Nanobody mutations against an HxlR family transcriptional regulator

The chemical problem at this site is how to cover a greasy patch of helix without stranding the polar groups around it. The target, an HxlR family transcriptional regulator from Halobacteria, presents aromatic rings and alanines alongside carboxylates and an arginine. Burying the nonpolar groups generally pays, while a charge that loses its water needs a new partner.

Target sequence: MNRSDETESPQTPEQSTAAPPDLDSHAVVEAHLDLLDDVPHIDETPEELHTTVCELLDLVTNAHAMAILYFLFCERRPVRFNELEDATGATPKVLSERLTELTDAELVSRHSYDEIPPHVEYEPTQKAKELDPAFQFLYAWAARYDLD

Starting nanobody: EVQLVESGGGLVQPGGSLRLSCAASGFKFSLFELYWVRQAPGKGLEWVATIPAFLNVTYYVDSVKGRFTISRDNAKKSLYLQMNSLRAEDTAVYYCARALLPFHGFYRSVENVAYRGQGTLVTVSS

In silico complex, binder last:
Amino acid sequence: MNRSDETESPQTPEQSTAAPPDLDSHAVVEAHLDLLDDVPHIDETPEELHTTVCELLDLVTNAHAMAILYFLFCERRPVRFNELEDATGATPKVLSERLTELTDAELVSRHSYDEIPPHVEYEPTQKAKELDPAFQFLYAWAARYDLD
Amino acid sequence: EVQLVESGGGLVQPGGSLRLSCAASGFKFSLFELYWVRQAPGKGLEWVATIPAFLNVTYYVDSVKGRFTISRDNAKKSLYLQMNSLRAEDTAVYYCARALLPFHGFYRSVENVAYRGQGTLVTVSS
Repeated sequence: MNRSDETESPQTPEQSTAAPPDLDSHAVVEAHLDLLDDVPHIDETPEELHTTVCELLDLVTNAHAMAILYFLFCERRPVRFNELEDATGATPKVLSERLTELTDAELVSRHSYDEIPPHVEYEPTQKAKELDPAFQFLYAWAARYDLD
Repeated sequence: EVQLVESGGGLVQPGGSLRLSCAASGFKFSLFELYWVRQAPGKGLEWVATIPAFLNVTYYVDSVKGRFTISRDNAKKSLYLQMNSLRAEDTAVYYCARALLPFHGFYRSVENVAYRGQGTLVTVSS
């Protein structure tokens, strides 16, 4: 059965099924919790935590922010500005602004090398890597549901 | 549910070209990183190419760089592999594949391939 929801589908024959993925929401969470090195002790109030989550969401939903982080996670090496520009399709101005915001939030590290020509590279921080399971859960949810 | 159906394989002479297609259904196609993988006779599964869902870059195993081009059409829910300058060592069953999770997978390896089709045979022979 197709799980597509773009249009009203003809009812699909039952025999056209692949086995369901070997996962459920709980299994996806369990598989990714092991990526955390240490779960911090939580001293913040609910309001402080909510504020931080909202600030994070504002940052990562800006144009190209998620694409930048995704590319950095996938490359697993420091990358240059033009590689990010090509991969994301962002204009240089927008890309520079996003990289500054991500660097200021310590989700991206910027490394400047004393070379000719000058050489700047970017890579994700451990702080950003700890968000990867959360992003994967959001996308897994979006693969199952719509907000139409 | 998830279905991937490859086509376009066949017999071709060295230096020839083929275009493989993969028709997908049963999942939100545009959200997933997609792969071509292949299995040569008597060998293990080898990753060939990856096209991410949210990036404008494509990735290839070194042996096919410059000869193969992966592409996708999200509106048609189709994945393609244009294979040019084919060599005898490209002889294999080619599989269209999808990662387990939509956001991130290991797109230079076969370890996170959760779904693949039946495959289409490509034979490169004089």

Nothing here is measured: the complexes are generated by a model, and every effect on binding is predicted from them. Numbering runs sequentially along each chain and follows no antibody scheme. Each mutant is built on and compared with the current lead, initially the starting nanobody.

1. Y115F removes the hydroxyl from a CDR3 tyrosine that has no stable contact with the target. Predicted affinity is about the same, and the mutation is not kept. The pose shifts, but the phenylalanine finds no partner either, so the hydroxyl appears dispensable.

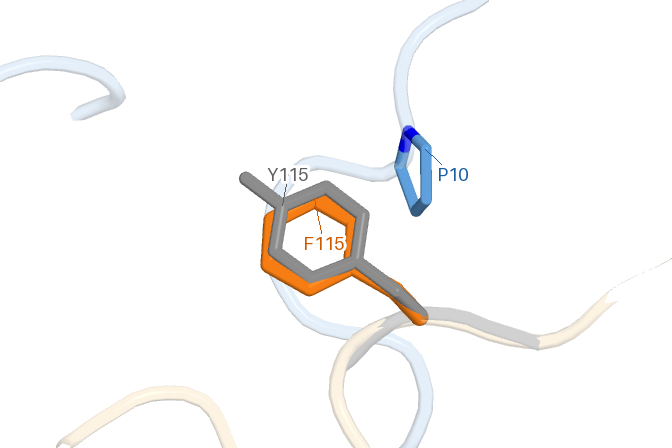
Y115F near target P10, with the old binder overlaid on the new pose, the old side chain in gray, the new one in orange and target residues in blue. The close-ups each come from a single predicted structure, whose polar contacts are dashed; some don't hold up in repeat predictions, and the text doesn't count them.

2. R108Y replaces the CDR3 arginine that forms a salt bridge with target E75. By the model, this mutant is about as likely to bind as the current lead, which stays. In a shifted pose, the tyrosine only grazes target C74, and binder F103 loses target M66. These contacts do not explain why giving up the salt bridge costs so little.

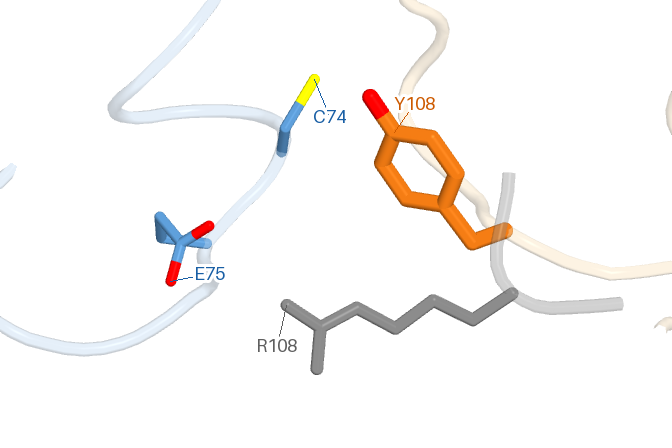
R108Y beside target C74 and E75.

3. Y107P changes a CDR3 tyrosine that rests against target C74 and hydrogen bonds to its backbone. The mutant is predicted to bind better and becomes the current lead. Proline still lies against C74, without the hydrogen bond, and the backbone of binder G105 gains a hydrogen bond to target R76, although binder F103 loses target M66. Proline restricts backbone rotation, so it may hold the loop in a shape that suits this edge of the site.

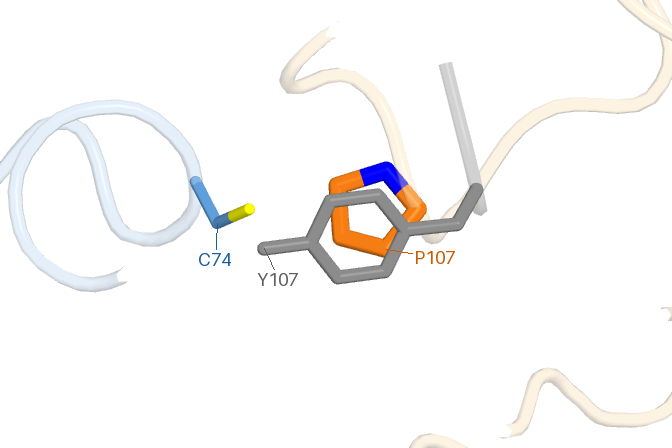
Y107P at target C74, with the old binder overlaid on the new pose.

4. F103G and P107R come together in CDR3, where F103 contacts target Y70, Q136 and Y139, and P107 contacts target C74. Predicted affinity falls sharply, and both are dropped. The model cannot place this nanobody reliably, so there are no new contacts to read. Removing a ring from the aromatic patch is a plausible cause, but its effect cannot be separated from that of replacing the proline.

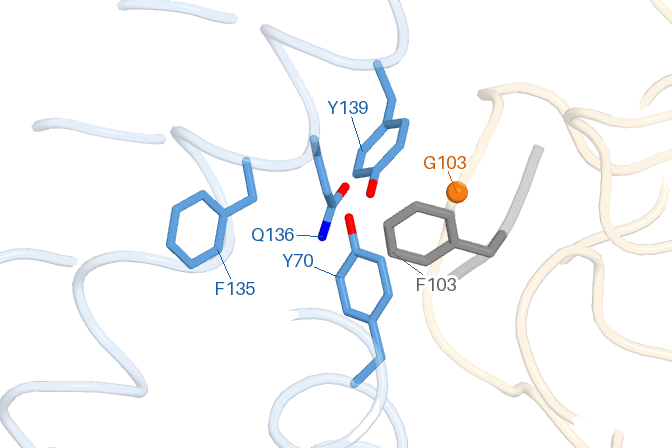
F103G with target Y70, F135, Q136 and Y139.

5. P102V swaps a CDR3 proline that sits against target Y139 and A140. Predicted affinity rises, so the current lead now carries Y107P and P102V. Valine keeps only the Y139 contact, but neighboring binder F103 now reaches target M66 and F73. The benefit may be indirect, with a freer backbone letting that ring settle further into the hydrophobic patch.

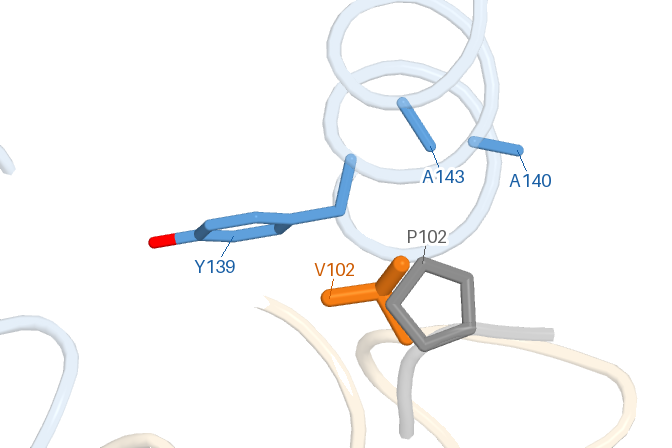
P102V with target Y139, A140 and A143.

6. F106D puts a carboxylate in place of the CDR3 ring lying against target R76. The mutant is predicted to bind worse and is set aside. Despite the opposite charges, aspartate only brushes R76. The pose shifts, adding a contact from binder P52 to target Y70 and a hydrogen bond from the binder F103 backbone to target Q136. However, F103 leaves target F73 and binder G105 loses its bond to R76, losses that may outweigh the gains.

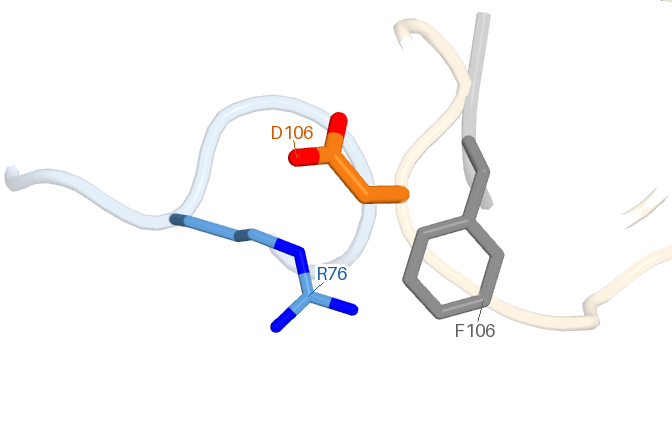
F106D next to target R76.

7. L55M alters a CDR2 leucine nestled against target A67, Y70 and F71. Binding becomes less likely, by the model, and leucine stays. Methionine keeps both aromatic contacts in a shifted pose but loses A67, while binder L101 picks up target L23. The branched leucine probably fits this spot better than a flexible, unbranched chain.

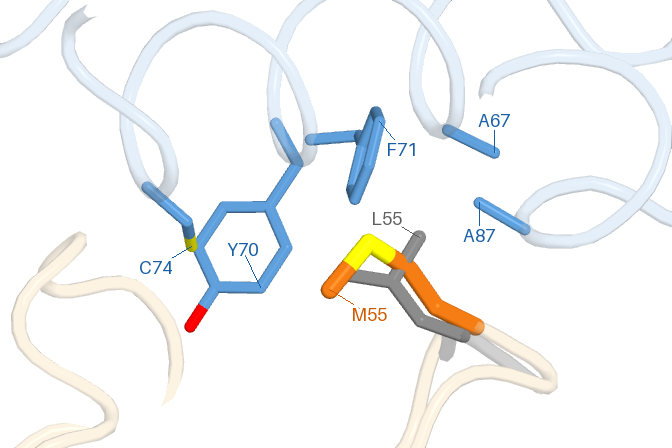
L55M among target A67, Y70, F71, C74 and A87.

8. L31Y enlarges a CDR1 residue that, in the current lead, just skims target A142 and A143. Predicted affinity is essentially unchanged, so the mutation is left out. The pose shifts and the tyrosine makes firmer contact with A143, but covering a little more of an alanine seems to be worth little.

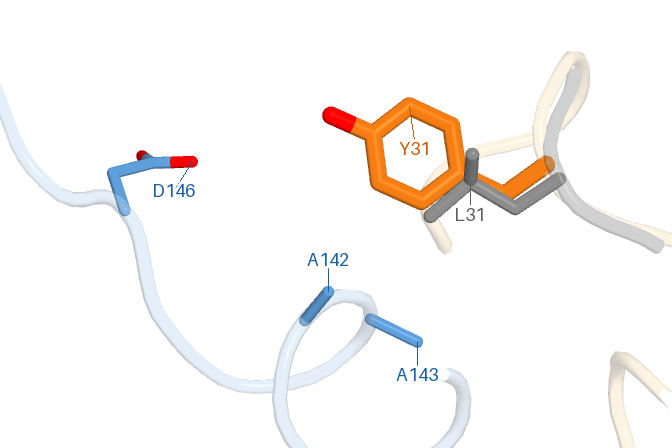
L31Y with target A142, A143 and D146.

9. K28M replaces a CDR1 lysine that forms a salt bridge with target D146, hydrogen bonds to the backbone of target A142 and Y145, and leans on target A143. The mutant is predicted to bind far worse and is discarded. The pose moves, and methionine has no lasting contact. It is similar in length to lysine but lacks the ammonium group, which likely anchors CDR1 to the carbonyls and carboxylate at this helix end.

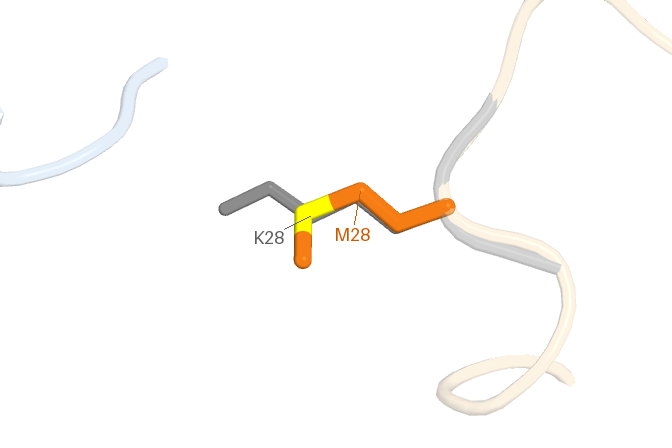
K28M with the old binder overlaid on the new pose and no target residue close enough to draw.

10. H104W changes a CDR3 histidine in light contact with target Y70, R76 and Q136. There is a large fall in predicted affinity, and histidine is retained. Tryptophan presses against Q136, while binder K28 loses its contact with target A143. The larger ring may be hard to accommodate, though these modest contact changes do not explain the size of the drop.

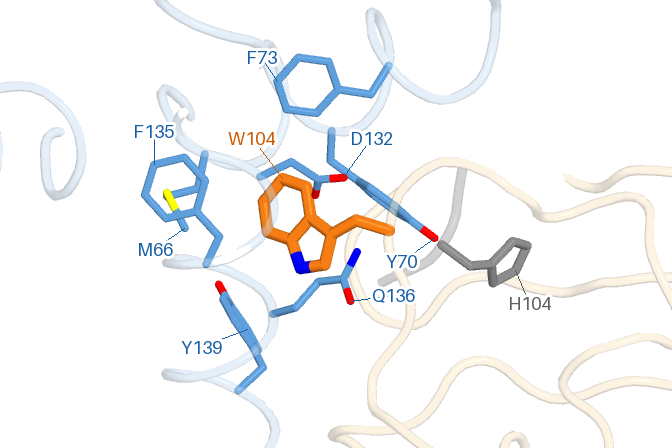
H104W with target M66, Y70, F73, D132, F135, Q136 and Y139.

11. L55F in CDR2 is paired with A114R in CDR3. The leucine contacts target A67, Y70 and F71, and the alanine grazes target Q11. This pair is predicted to bind worse, so neither is kept. In a shifted pose, phenylalanine touches target Y70, F71, C74 and A87 but not A67, and the arginine has no steady partner. Binder N56 gains a hydrogen bond to the A87 backbone, while binder F103 loses target F73 and binder R108 loses its salt bridge to target E75. A poorer fit at position 55 would agree with L55M, but either mutation could be responsible.

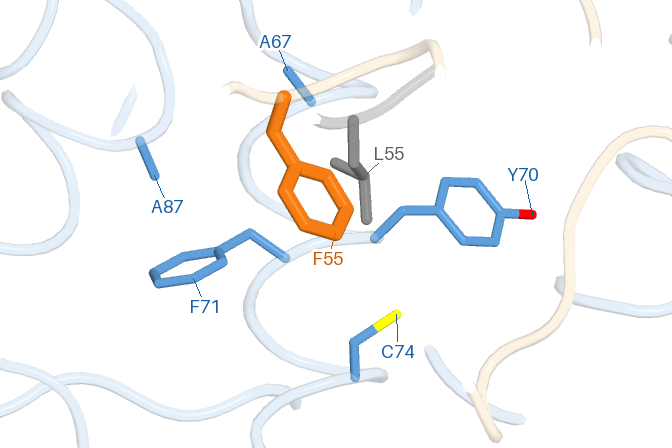
L55F among target A67, Y70, F71, C74 and A87.

12. R108S and E111Y remove two CDR3 charges: the arginine pairs with target E75, and the glutamate has no stable contact. The model makes this mutant far less likely to bind, and the current lead stands. No reliable pose emerges. Since R108Y was tolerated in the starting design, the lost salt bridge alone is a doubtful explanation; the small serine, the new tyrosine or their combination could be at fault.

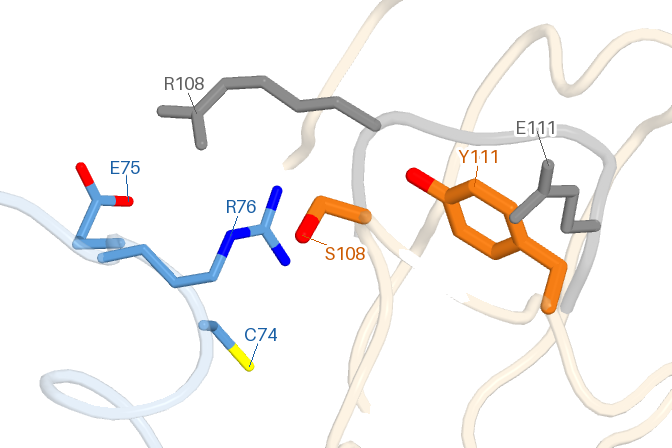
R108S and E111Y with target C74, E75 and R76.

13. Y59F and F106Y remove a hydroxyl in CDR2 and add one in CDR3. Beforehand, Y59 hydrogen bonds to target E75 and F106 rests on target R76. Predicted affinity falls, and the pair is dropped. Binder Y106 keeps the R76 contact and adds a hydrogen bond to it, but F59 only skims target C74 and E75. As the pose shifts, binder K28 also loses its bonds to the backbone of target A142 and Y145. The lost hydrogen bonds may outweigh the new one, though neither mutation is tested alone.

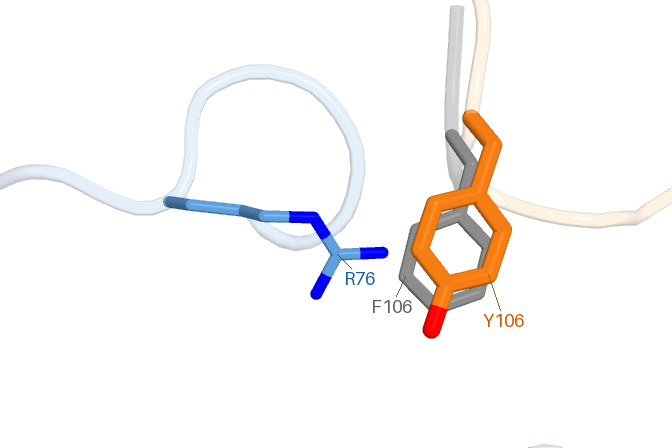
F106Y next to target R76.

14. V113F and Y115G change two late CDR3 residues that lightly touch target T12 and P13, respectively. The mutant is predicted to bind much worse and goes no further. The pose shifts, and neither new residue holds a target contact. Such faint contacts hardly account for the result, so the pair may disturb how the base of CDR3 supports the loop.

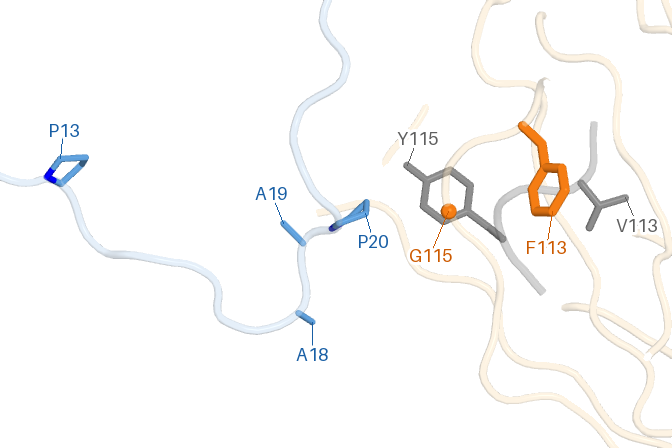
V113F and Y115G with target P13, A18, A19 and P20.

15. F103L comes with E111N, both in CDR3. In the current lead, F103 is surrounded by target M66, Y70, F73, F135, Q136 and Y139, while E111 has no steady partner. Predicted affinity drops, and neither is carried forward. Leucine retains only Y70, F135 and Y139, asparagine makes no stable contact, and the shifted pose brings binder L31 against target A143. An underfilled pocket is the likely reason, although E111N may contribute.

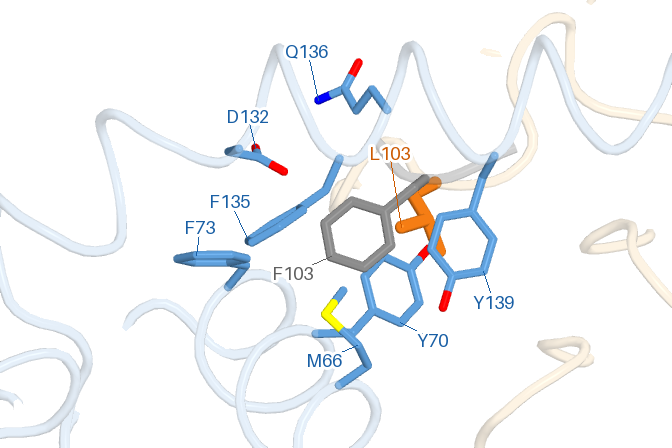
F103L with target M66, Y70, F73, D132, F135, Q136 and Y139.

16. A53P in CDR2 is combined with F106D in CDR3. The alanine has no stable target contact, and the phenylalanine lies against target R76. This mutant is predicted to bind better and becomes the current lead. The pose shifts so that binder P53, P52 and E33 all close around target Y70. Binder D106 lies against R76 and binder N56 gains a hydrogen bond to the target D86 backbone, while binder F103 gives up its packing against target Q136. F106D alone was unfavorable on the same background, so the gain depends on A53P, whether independently or in cooperation with the aspartate. Proline may set CDR2 in a shape that fits Y70.

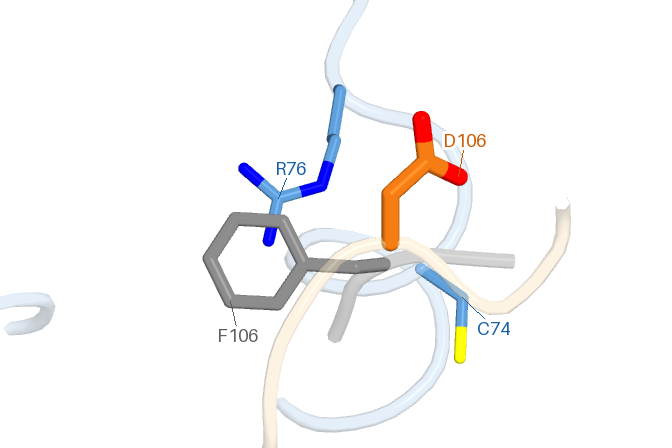
F106D with target C74 and R76.

17. Y59W enlarges the CDR2 tyrosine that touches and hydrogen bonds to target E75. Predicted affinity holds about level, and tyrosine stays. Tryptophan also bonds to E75 and rests against target C74, suggesting that its ring NH can stand in for the hydroxyl.

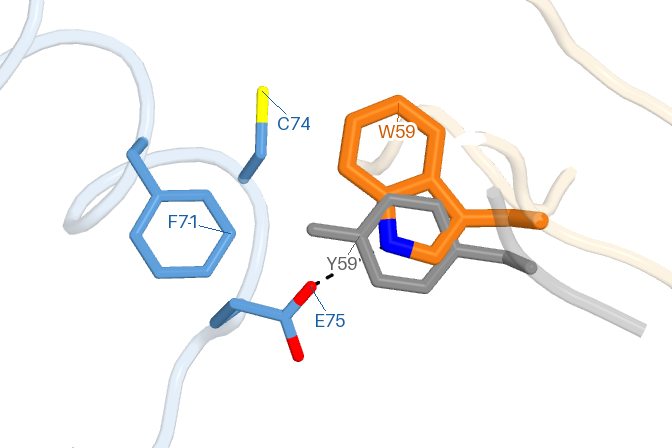
Y59W with target F71, C74 and E75.

The best design overall is mutant 16, which carries A53P, P102V, F106D and Y107P. It is predicted to bind far better than the starting nanobody, and its interface is modelled with confidence.

Final nanobody: EVQLVESGGGLVQPGGSLRLSCAASGFKFSLFELYWVRQAPGKGLEWVATIPPFLNVTYYVDSVKGRFTISRDNAKKSLYLQMNSLRAEDTAVYYCARALLVFHGDPRSVENVAYRGQGTLVTVSS

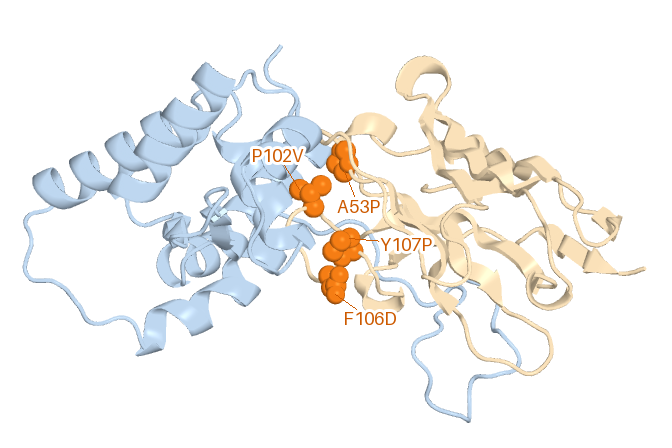
The final complex, with the target in pale blue, the binder in pale orange and side chains that differ from the start as orange spheres.

The predictions favor a hydrophobic center built around target Y70 and Y139. Binder F103 fills the pocket lined by those rings and target M66, L69, F73 and F135, with binder V102 and F54 alongside. Leucine is the preferred residue tried at binder position 55, against target A67, Y70 and F71. Loop shape also appears to matter in a position-specific way: proline is favored at binder positions 53 and 107, while valine does better than proline at 102.

Around that center, the predictions favor lysine at binder position 28 for target D146 and the nearby backbone, and an aromatic hydrogen bond donor at 59 for target E75. Binder R108 also pairs with E75, though tyrosine is tolerated there in the starting design. The computed results argue against methionine at binder position 28, tryptophan at 104, and aspartate at 106 unless P53 accompanies it. Shrinking binder F103 or reshaping the base of CDR3 also looks risky, although that evidence comes only from paired mutations.